The target is a DUF4279 domain-containing protein from Paraburkholderia, possibly just one domain of it, and the starting design is a 63-residue helical minibinder.

Target sequence: MSSHQCCLRGTLELRPNVDDQAVAHALGPLLDCRGKTYEKEVLEGAIDRTDAQTLHLSIDFWCTGGGYRIDEIDAAVESLGALVADGGYLELVDYDTGDTDAAITPYFVGETLRDRNLACVQYGLFQAEQWLTHRSEI

Starting design: MSLVTKILEEKLKETGNIAEALKYLYQKGIITESNAFMVNDAFKELVEEGFSPEEIIEALAKQ

In silico complex, binder last:
């Protein structure tokens, strides 16, 4: 049985006064399916709230067989949409091949379709900026 | 404002068309084909929801 090592990562700007309980509730689907508590993820560095208005995520997990965690990711991303100050994005990084480029799937986070589409435009232009910088280094 | 956003803005002003502006970026090797399609679709949805192209560019510049 092959399994995929995956990481959901990114940084989101939160609305004022979003507390840890609200974040824990929004991430519930991903925490529950992995048998983790919010407090444990903070201790392990998967969740970082050092800056109270910033949520940094680096959540590792395994996808096996049909156990691709898409439903749990979708639910968490939707719930985080109510907590962000502006639209943002997270990346699902799939390290399946190990010695080739990882597959990256963006998830756009925002309360409204407008916020998510703006985040999508921002992501695509940011990727172009990173791509341009990489080529200039060659 | 990032260099890529500035180029997109200039080409959007020249052509009046987001798809042509993104095609320019793709043809110059600045953006991938898949990212150009993704951005084009999101941009069009924003316009359908009432954003002007100028408002979209301004929002990108603030972030």
């Amino acid at each position: 049985m092959s399994s995929h090592q995956c990481c959901l990562r990114g940084t989101l700007e939160l609305r004022p006064n979003v507390d840890d309980q609200a974040v824990a509730h929004a991430l519930g689907p991903l925490l529950d399916c992995r048998g983790k508590t919010y407090e444990k993820e903070v201790l392990e560095g998967a969740i970082d709230r050092t800056d109270a208005q910033t949520l940094h995520l680096s959540i590792d997990f395994w996808c096996t067989g049909g156990g691709y965690r898409i439903d749990e990711i979708d639910a968490a991303v939707e719930s985080l949409g109510a907590l962000v100050a502006d639209g943002g994005y997270l990346e699902l990084v799939d390290y399946d091949t190990g010695d080739t480029d990882a597959a990256i799937t963006p998830y756009f986070v925002g309360e409204t379709l407008r916020d998510r589409n703006l985040a999508c435009v921002q992501y695509g232009l940011f990727q172009a900026e990173q791509w341009l910088t990489h080529r200039s280094e060659i | 404002m990032s260099l890529v956003t500035k180029i997109l803005e200039e080409k959007l002003k020249e052509t009046g068309n987001i798809a042509e502006a993104l095609k320019y970026l793709y043809q110059k090797g600045i953006i991938t084909e898949s990212n150009a399609f993704m951005v084009n679709d999101a941009f069009k949805e924003l316009v359908e929801e009432g954003f002007s192209p100028e408002e979209i560019i301004e929002a990108l510049a603030k972030q």

The binder lies against a helical stretch of the target running from Leu113 to Arg135. Its third helix supplies Met38, Val39, Ala42, Glu45, Leu46 and Glu49, which meet the target between Arg114 and Gly124. The binder's first helix sits farther along, with Val4 against the target's Leu125, Ala128 and Glu129, while Leu60 in its fourth helix covers the target's Val121 and Gln122.

Every structure and outcome here reflects how a predictive model sees the interface, and none is a laboratory measurement. Each step mutates the working design, the best binder so far, and is compared with it.

## Step 1

Q: What does Ser2Asp+Val4Trp+Glu45Gly+Glu49Leu do to the starting design?

A: Predicted binding is greatly reduced, and the variant cannot be placed reliably. Glu45 had hydrogen-bonded to the target's Asn117, and Glu49 had formed a salt bridge with its Arg114. Neither new side chain can do the same, and tryptophan may crowd Val4's site, but the effects cannot be separated.

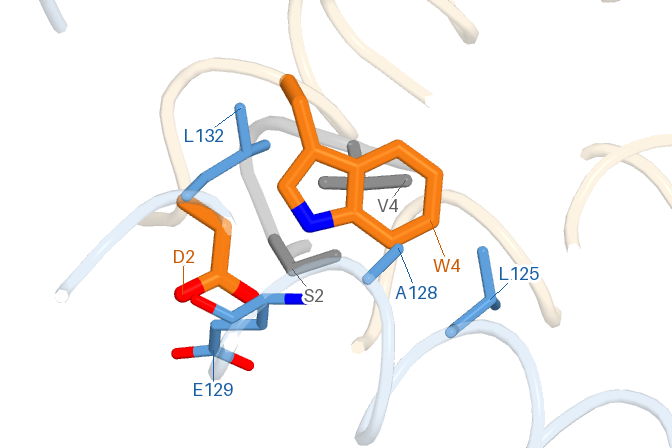
Val4Trp and Ser2Asp near the target's Leu125, Ala128, Glu129 and Leu132, with old side chains gray, new ones orange and target residues blue. Dashes in these pictures mark polar contacts in a single prediction; the text goes by what most predictions agree on, which may be fewer bonds.

## Step 2

Q: How does Leu60Met, in the fourth helix, fare?

A: Predicted binding is weaker, with no dependable placement. Leu60 rests on the target's Val121 and Gln122. Methionine is also hydrophobic, so leucine's particular shape probably matters.

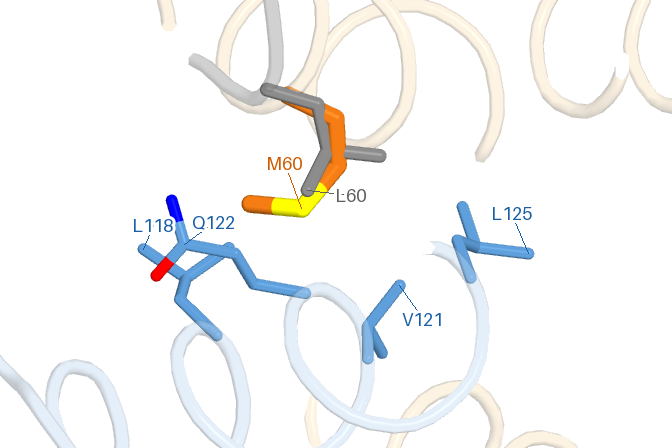
Leu60Met beside the target's Val121 and Gln122.

## Step 3

Q: What follows from Thr32Gln, in the loop before the third helix?

A: Predicted binding is improved. Thr32 had no consistent partner, whereas the longer glutamine reaches the target's Trp131. That contact plausibly outweighs some lost packing between the binder's Glu45 and the target's Asn117. Gln32 joins the working design.

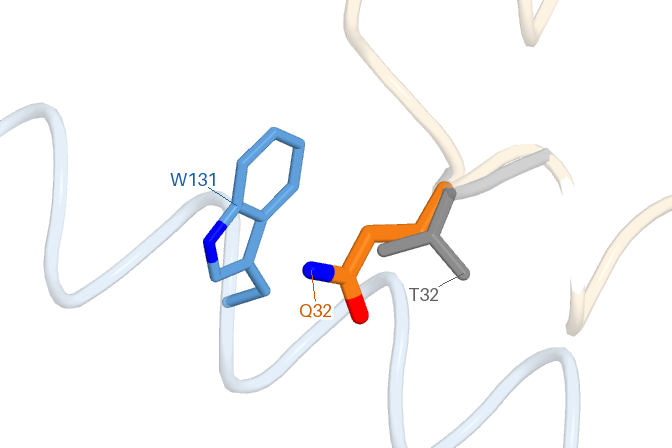
Thr32Gln with the target's Trp131.

## Step 4

Q: What is the effect of Met38Glu+Ala42Ser+Glu49Gln+Ala59Ser?

A: The set is expected to hurt badly, and its position on the target is uncertain. Met38 had lain against the target's Phe108, Cys120 and Tyr123, and Ala42 against Asn117 and Cys120. Putting charged or polar groups on this largely nonpolar patch may be costly, though no mutation is isolated.

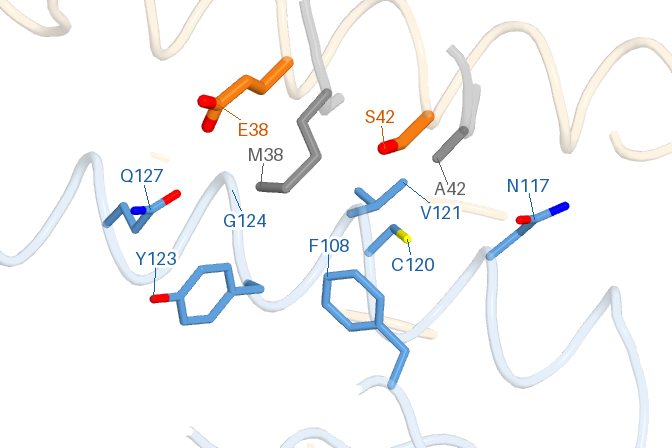
Ala42Ser and Met38Glu near the target's Phe108, Asn117, Cys120 and Tyr123.

## Step 5

Q: Does Asn35Gln, in the third helix, make a difference?

A: Predicted binding is essentially unchanged. Asn35 only grazed the target's Gly124 and Gln127. Glutamine settles against Gln127 and Ala128, and the binder's Val39 gains the target's Leu125, yet these contacts bring no clear benefit. Asn35 stays.

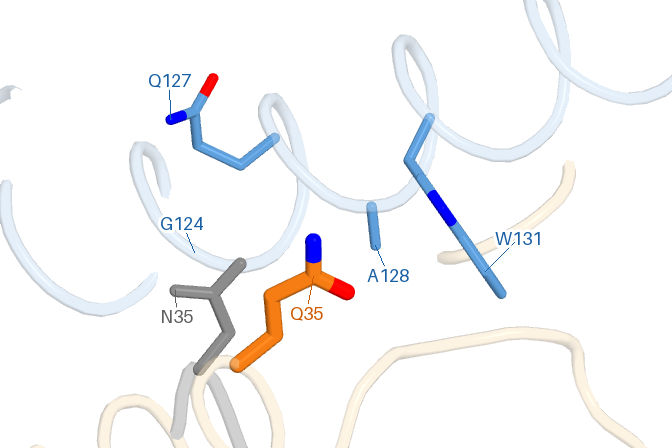
Asn35Gln near the target's Gly124, Gln127 and Ala128.

## Step 6

Q: What happens with Phe51Met, in the loop after the third helix?

A: Predicted binding is stronger. Phenylalanine leaned on the target's Arg114, and methionine keeps that contact while adding Leu118. A flexible hydrophobic chain may fit between the two better than a rigid ring. Met51 is carried forward.

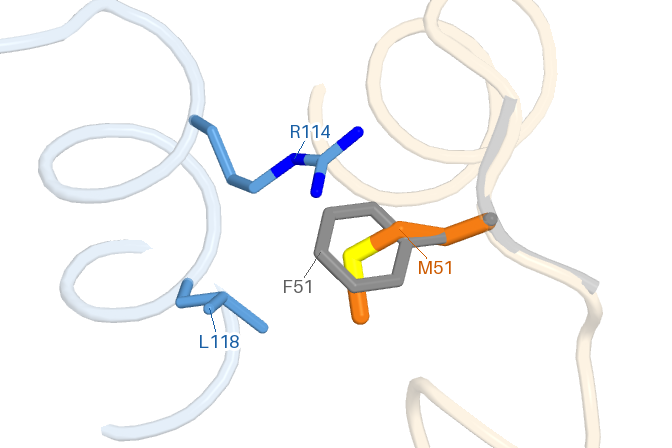
Phe51Met beside the target's Arg114 and Leu118.

## Step 7

Q: How does Leu3His+Val4Lys+Ala42Arg+Gln63Thr compare?

A: Predicted binding is far weaker, and no trustworthy arrangement emerges. Val4 had fitted against the target's Ala128 and Glu129, and Ala42 against Asn117 and Cys120. Long, charged replacements may lack room at these sites, though the other mutations could contribute.

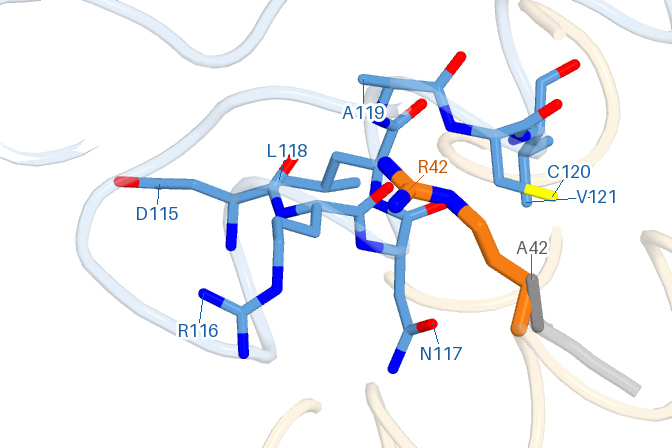
Ala42Arg, laid onto the earlier design's pose, near the target's Asn117, Cys120 and Val121.

## Step 8

Q: What does Gln63Asn do at the binder's C-terminus?

A: Predicted binding stays about the same. Gln63 touches and hydrogen-bonds to the target's Gln122, which the shorter asparagine only brushes. That bond therefore seems to contribute little. The working design keeps Gln63.

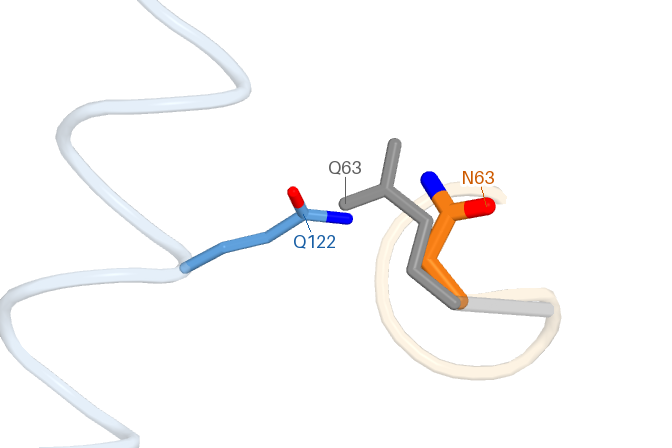
Gln63Asn with the target's Gln122.

## Step 9

Q: What comes of Met38Ser, in the third helix?

A: It is expected to hurt. Methionine spans the target's Phe108, Cys120 and Tyr123, while serine keeps only a faint contact with Cys120. The small, polar side chain probably leaves this hydrophobic patch uncovered.

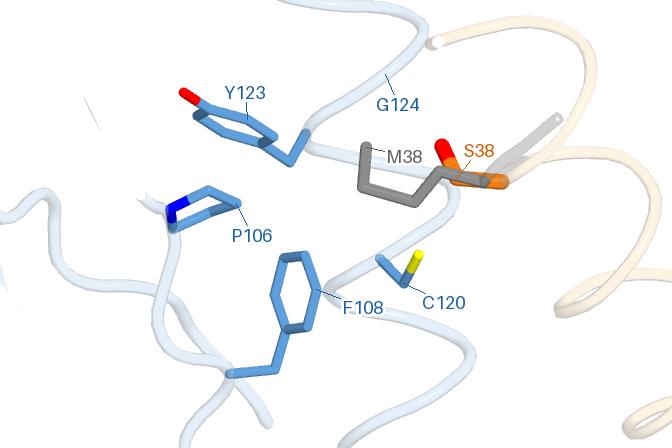
Met38Ser near the target's Phe108, Cys120 and Tyr123.

## Step 10

Q: How does the C-terminus respond to Gln63Met?

A: Predicted binding is effectively unchanged. Methionine gives up the hydrogen bond to the target's Gln122 but lies against both Gln122 and Leu118. As with asparagine, the position appears tolerant, and Gln63 remains.

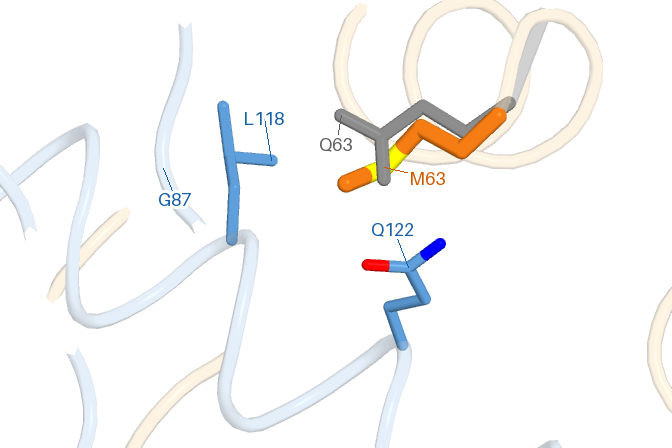
Gln63Met beside the target's Leu118 and Gln122.

## Step 11

Q: What is the result of Leu46Phe, in the third helix?

A: Predicted binding is sharply reduced, and the model finds no convincing placement. Leu46 nestles among the target's Arg114, Asn117 and Leu118. A larger, flat ring probably cannot match the branched leucine's fit.

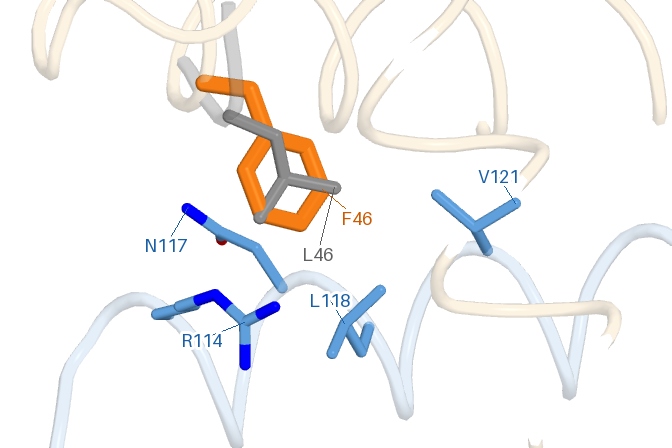
Leu46Phe among the target's Arg114, Asn117 and Leu118.

## Step 12

Q: Where does Ile30Gly+Ala42Leu+Glu45Asp+Glu49Asp lead?

A: To much weaker predicted binding, with the complex left ill-defined. Leucine may overfill Ala42's place against the target's Asn117 and Cys120, and Asp45 may be too short to hydrogen-bond to Asn117. Glycine could also loosen the binder's loop. These explanations cannot be told apart.

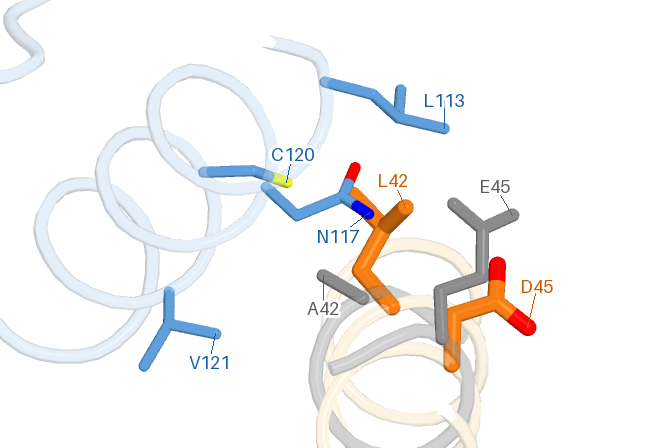
Ala42Leu and Glu45Asp near the target's Asn117, Cys120 and Val121.

## Step 13

Q: What does Val4Phe do in the first helix?

A: It is expected to hurt severely, and the binder's placement becomes unreliable. Val4 sits against the target's Ala128 and Glu129, with a backbone hydrogen bond to Glu129. This close approach seems to leave little room for bulk, consistent with the earlier sets containing tryptophan or lysine here.

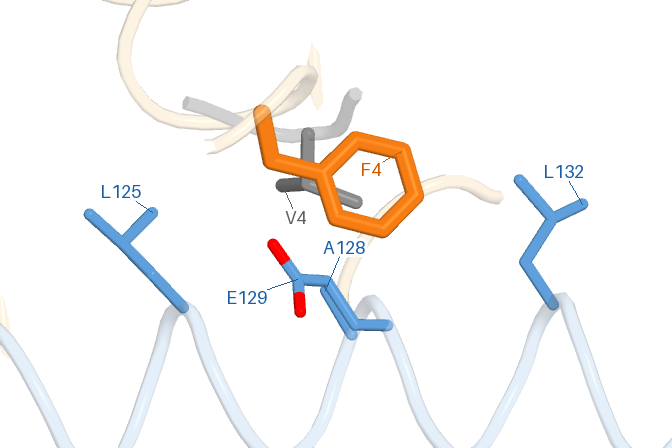
Val4Phe near the target's Ala128 and Glu129.

## Step 14

Q: How does Leu46Gly turn out?

A: Predicted binding is greatly reduced. Glycine loses the target's Arg114 and Leu118 and hardly reaches Asn117. Elsewhere, the binder's Leu8 and Met38 lose contacts while Thr5, Gln32 and Asn35 gain some, suggesting a shifted interface. Glycine probably leaves a cavity and may also destabilize the helix.

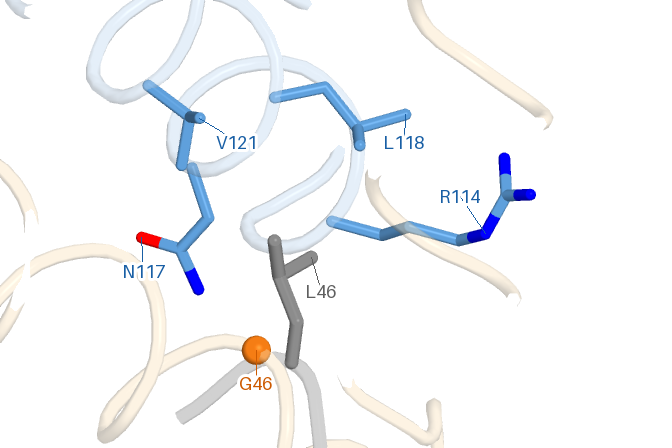
Leu46Gly with the target's Arg114, Asn117 and Leu118.

## Step 15

Q: What is the outcome of Ile7Leu+Asn35Tyr+Glu49Asp+Ala59Glu?

A: The combination is expected to help. Tyr35 lies on the target's Gly124 and Gln127, where asparagine only skimmed Gln127. Asp49 gives up contact with the target's Leu113 but keeps the backbone hydrogen bond to Arg114 and adds a salt bridge to it. Glu59 meets the target's Leu118 more fully than alanine did, while position 7 has no steady partner before or after.

Elsewhere, the binder's Gln32 regains the target's Trp131, Val39 picks up Leu125, and Met38 loses Phe108. No single mutation can take the credit, and all four enter the working design. Asp49 was also present in step 12, so a set's outcome need not describe each member.

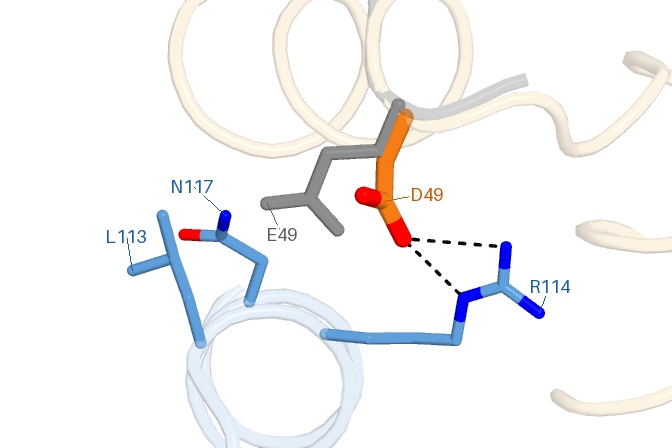
Glu49Asp near the target's Leu113, Arg114 and Asn117.

## Step 16

Q: What changes with Ile56Val, in the fourth helix?

A: Predicted binding is roughly unchanged. The smaller valine loses isoleucine's marginal contact with the target's Leu118, which apparently matters little. Ile56 is retained.

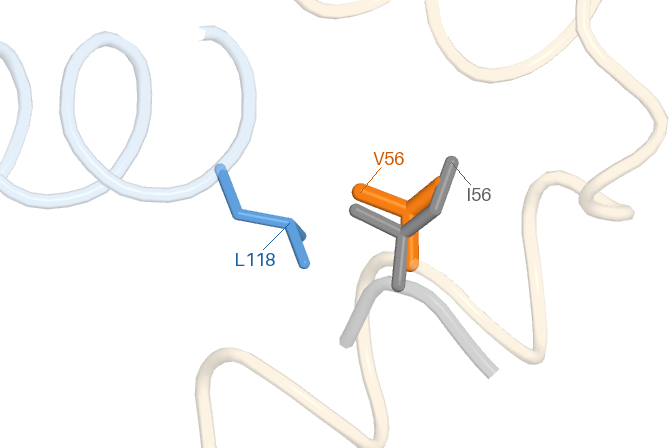
Ile56Val near the target's Leu118.

## Step 17

Q: How does Thr5Trp+Glu45Tyr+Leu46Phe+Leu60Ile perform?

A: Predicted binding is far weaker, without a reliable bound structure. The set replaces Glu45, which hydrogen-bonded to the target's Asn117, and Leu60, which covered Val121 and Gln122. Leu46Phe was already damaging alone and may suffice to explain the loss.

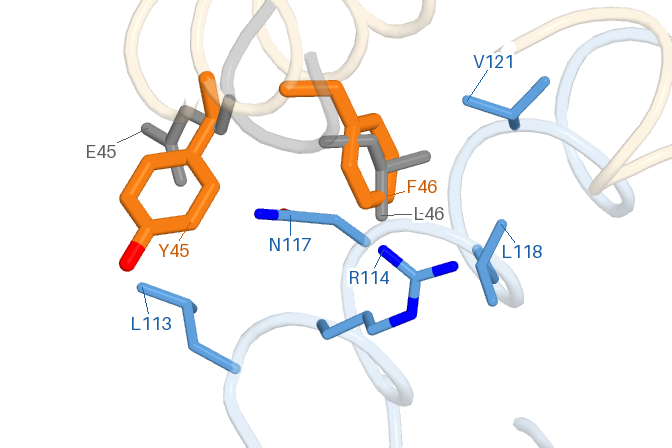
Leu46Phe and Glu45Tyr near the target's Arg114, Asn117 and Leu118.

## Step 18

Q: What does Leu46His do?

A: It is expected to hurt greatly, leaving the binder's position in doubt. Histidine substitutes a polar ring for the leucine lodged among the target's Arg114, Asn117 and Leu118. Together with phenylalanine and glycine, this suggests a site that needs both hydrophobic bulk and the right shape.

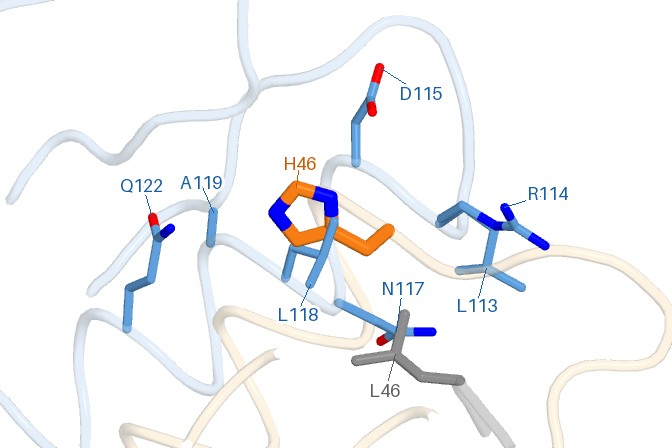
Leu46His, laid onto the earlier design's pose, near the target's Arg114, Asn117 and Leu118.

## The resulting design

The best design comes from step 15 and carries Ile7Leu+Thr32Gln+Asn35Tyr+Glu49Asp+Phe51Met+Ala59Glu. Its predicted binding is much stronger than the starting design's, and its interface is modelled with confidence.

Final design: MSLVTKLLEEKLKETGNIAEALKYLYQKGIIQESYAFMVNDAFKELVEDGMSPEEIIEELAKQ

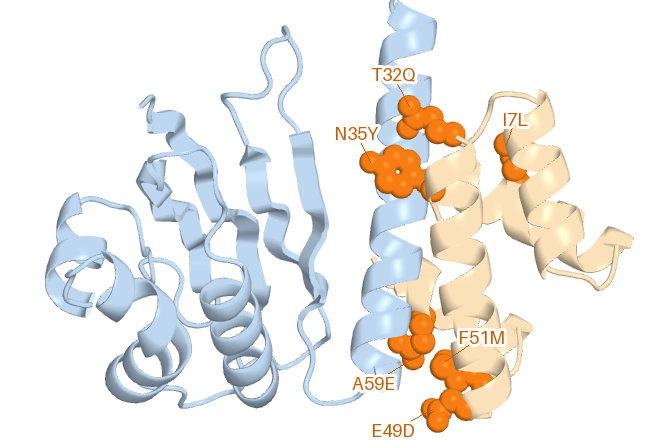
The whole final complex, with the target pale blue, the binder pale orange and side chains that differ from the start as orange spheres.

## What this target wants

The predictions favor preserving a closely fitted hydrophobic core: Leu46 against the target's Arg114, Asn117 and Leu118, Met38 on Cys120 and Tyr123, Leu60 on Val121 and Gln122, and a compact Val4 at Ala128 and Glu129. They disfavor rings or glycine at binder position 46, serine at 38, methionine at 60 and bulk at 4. Ala42 and Glu45, both facing the target's Asn117, also look worth keeping, though they were changed only in combinations.

Around that core, the predictions favor Gln32 reaching the target's Trp131 and a flexible Met51 spanning Arg114 and Leu118. Tyr35, an acidic Asp49 paired with the target's Arg114, and Glu59 are supported only as a group with Leu7. Binder positions 56 and 63 tolerate the substitutions tried, with no predicted gain.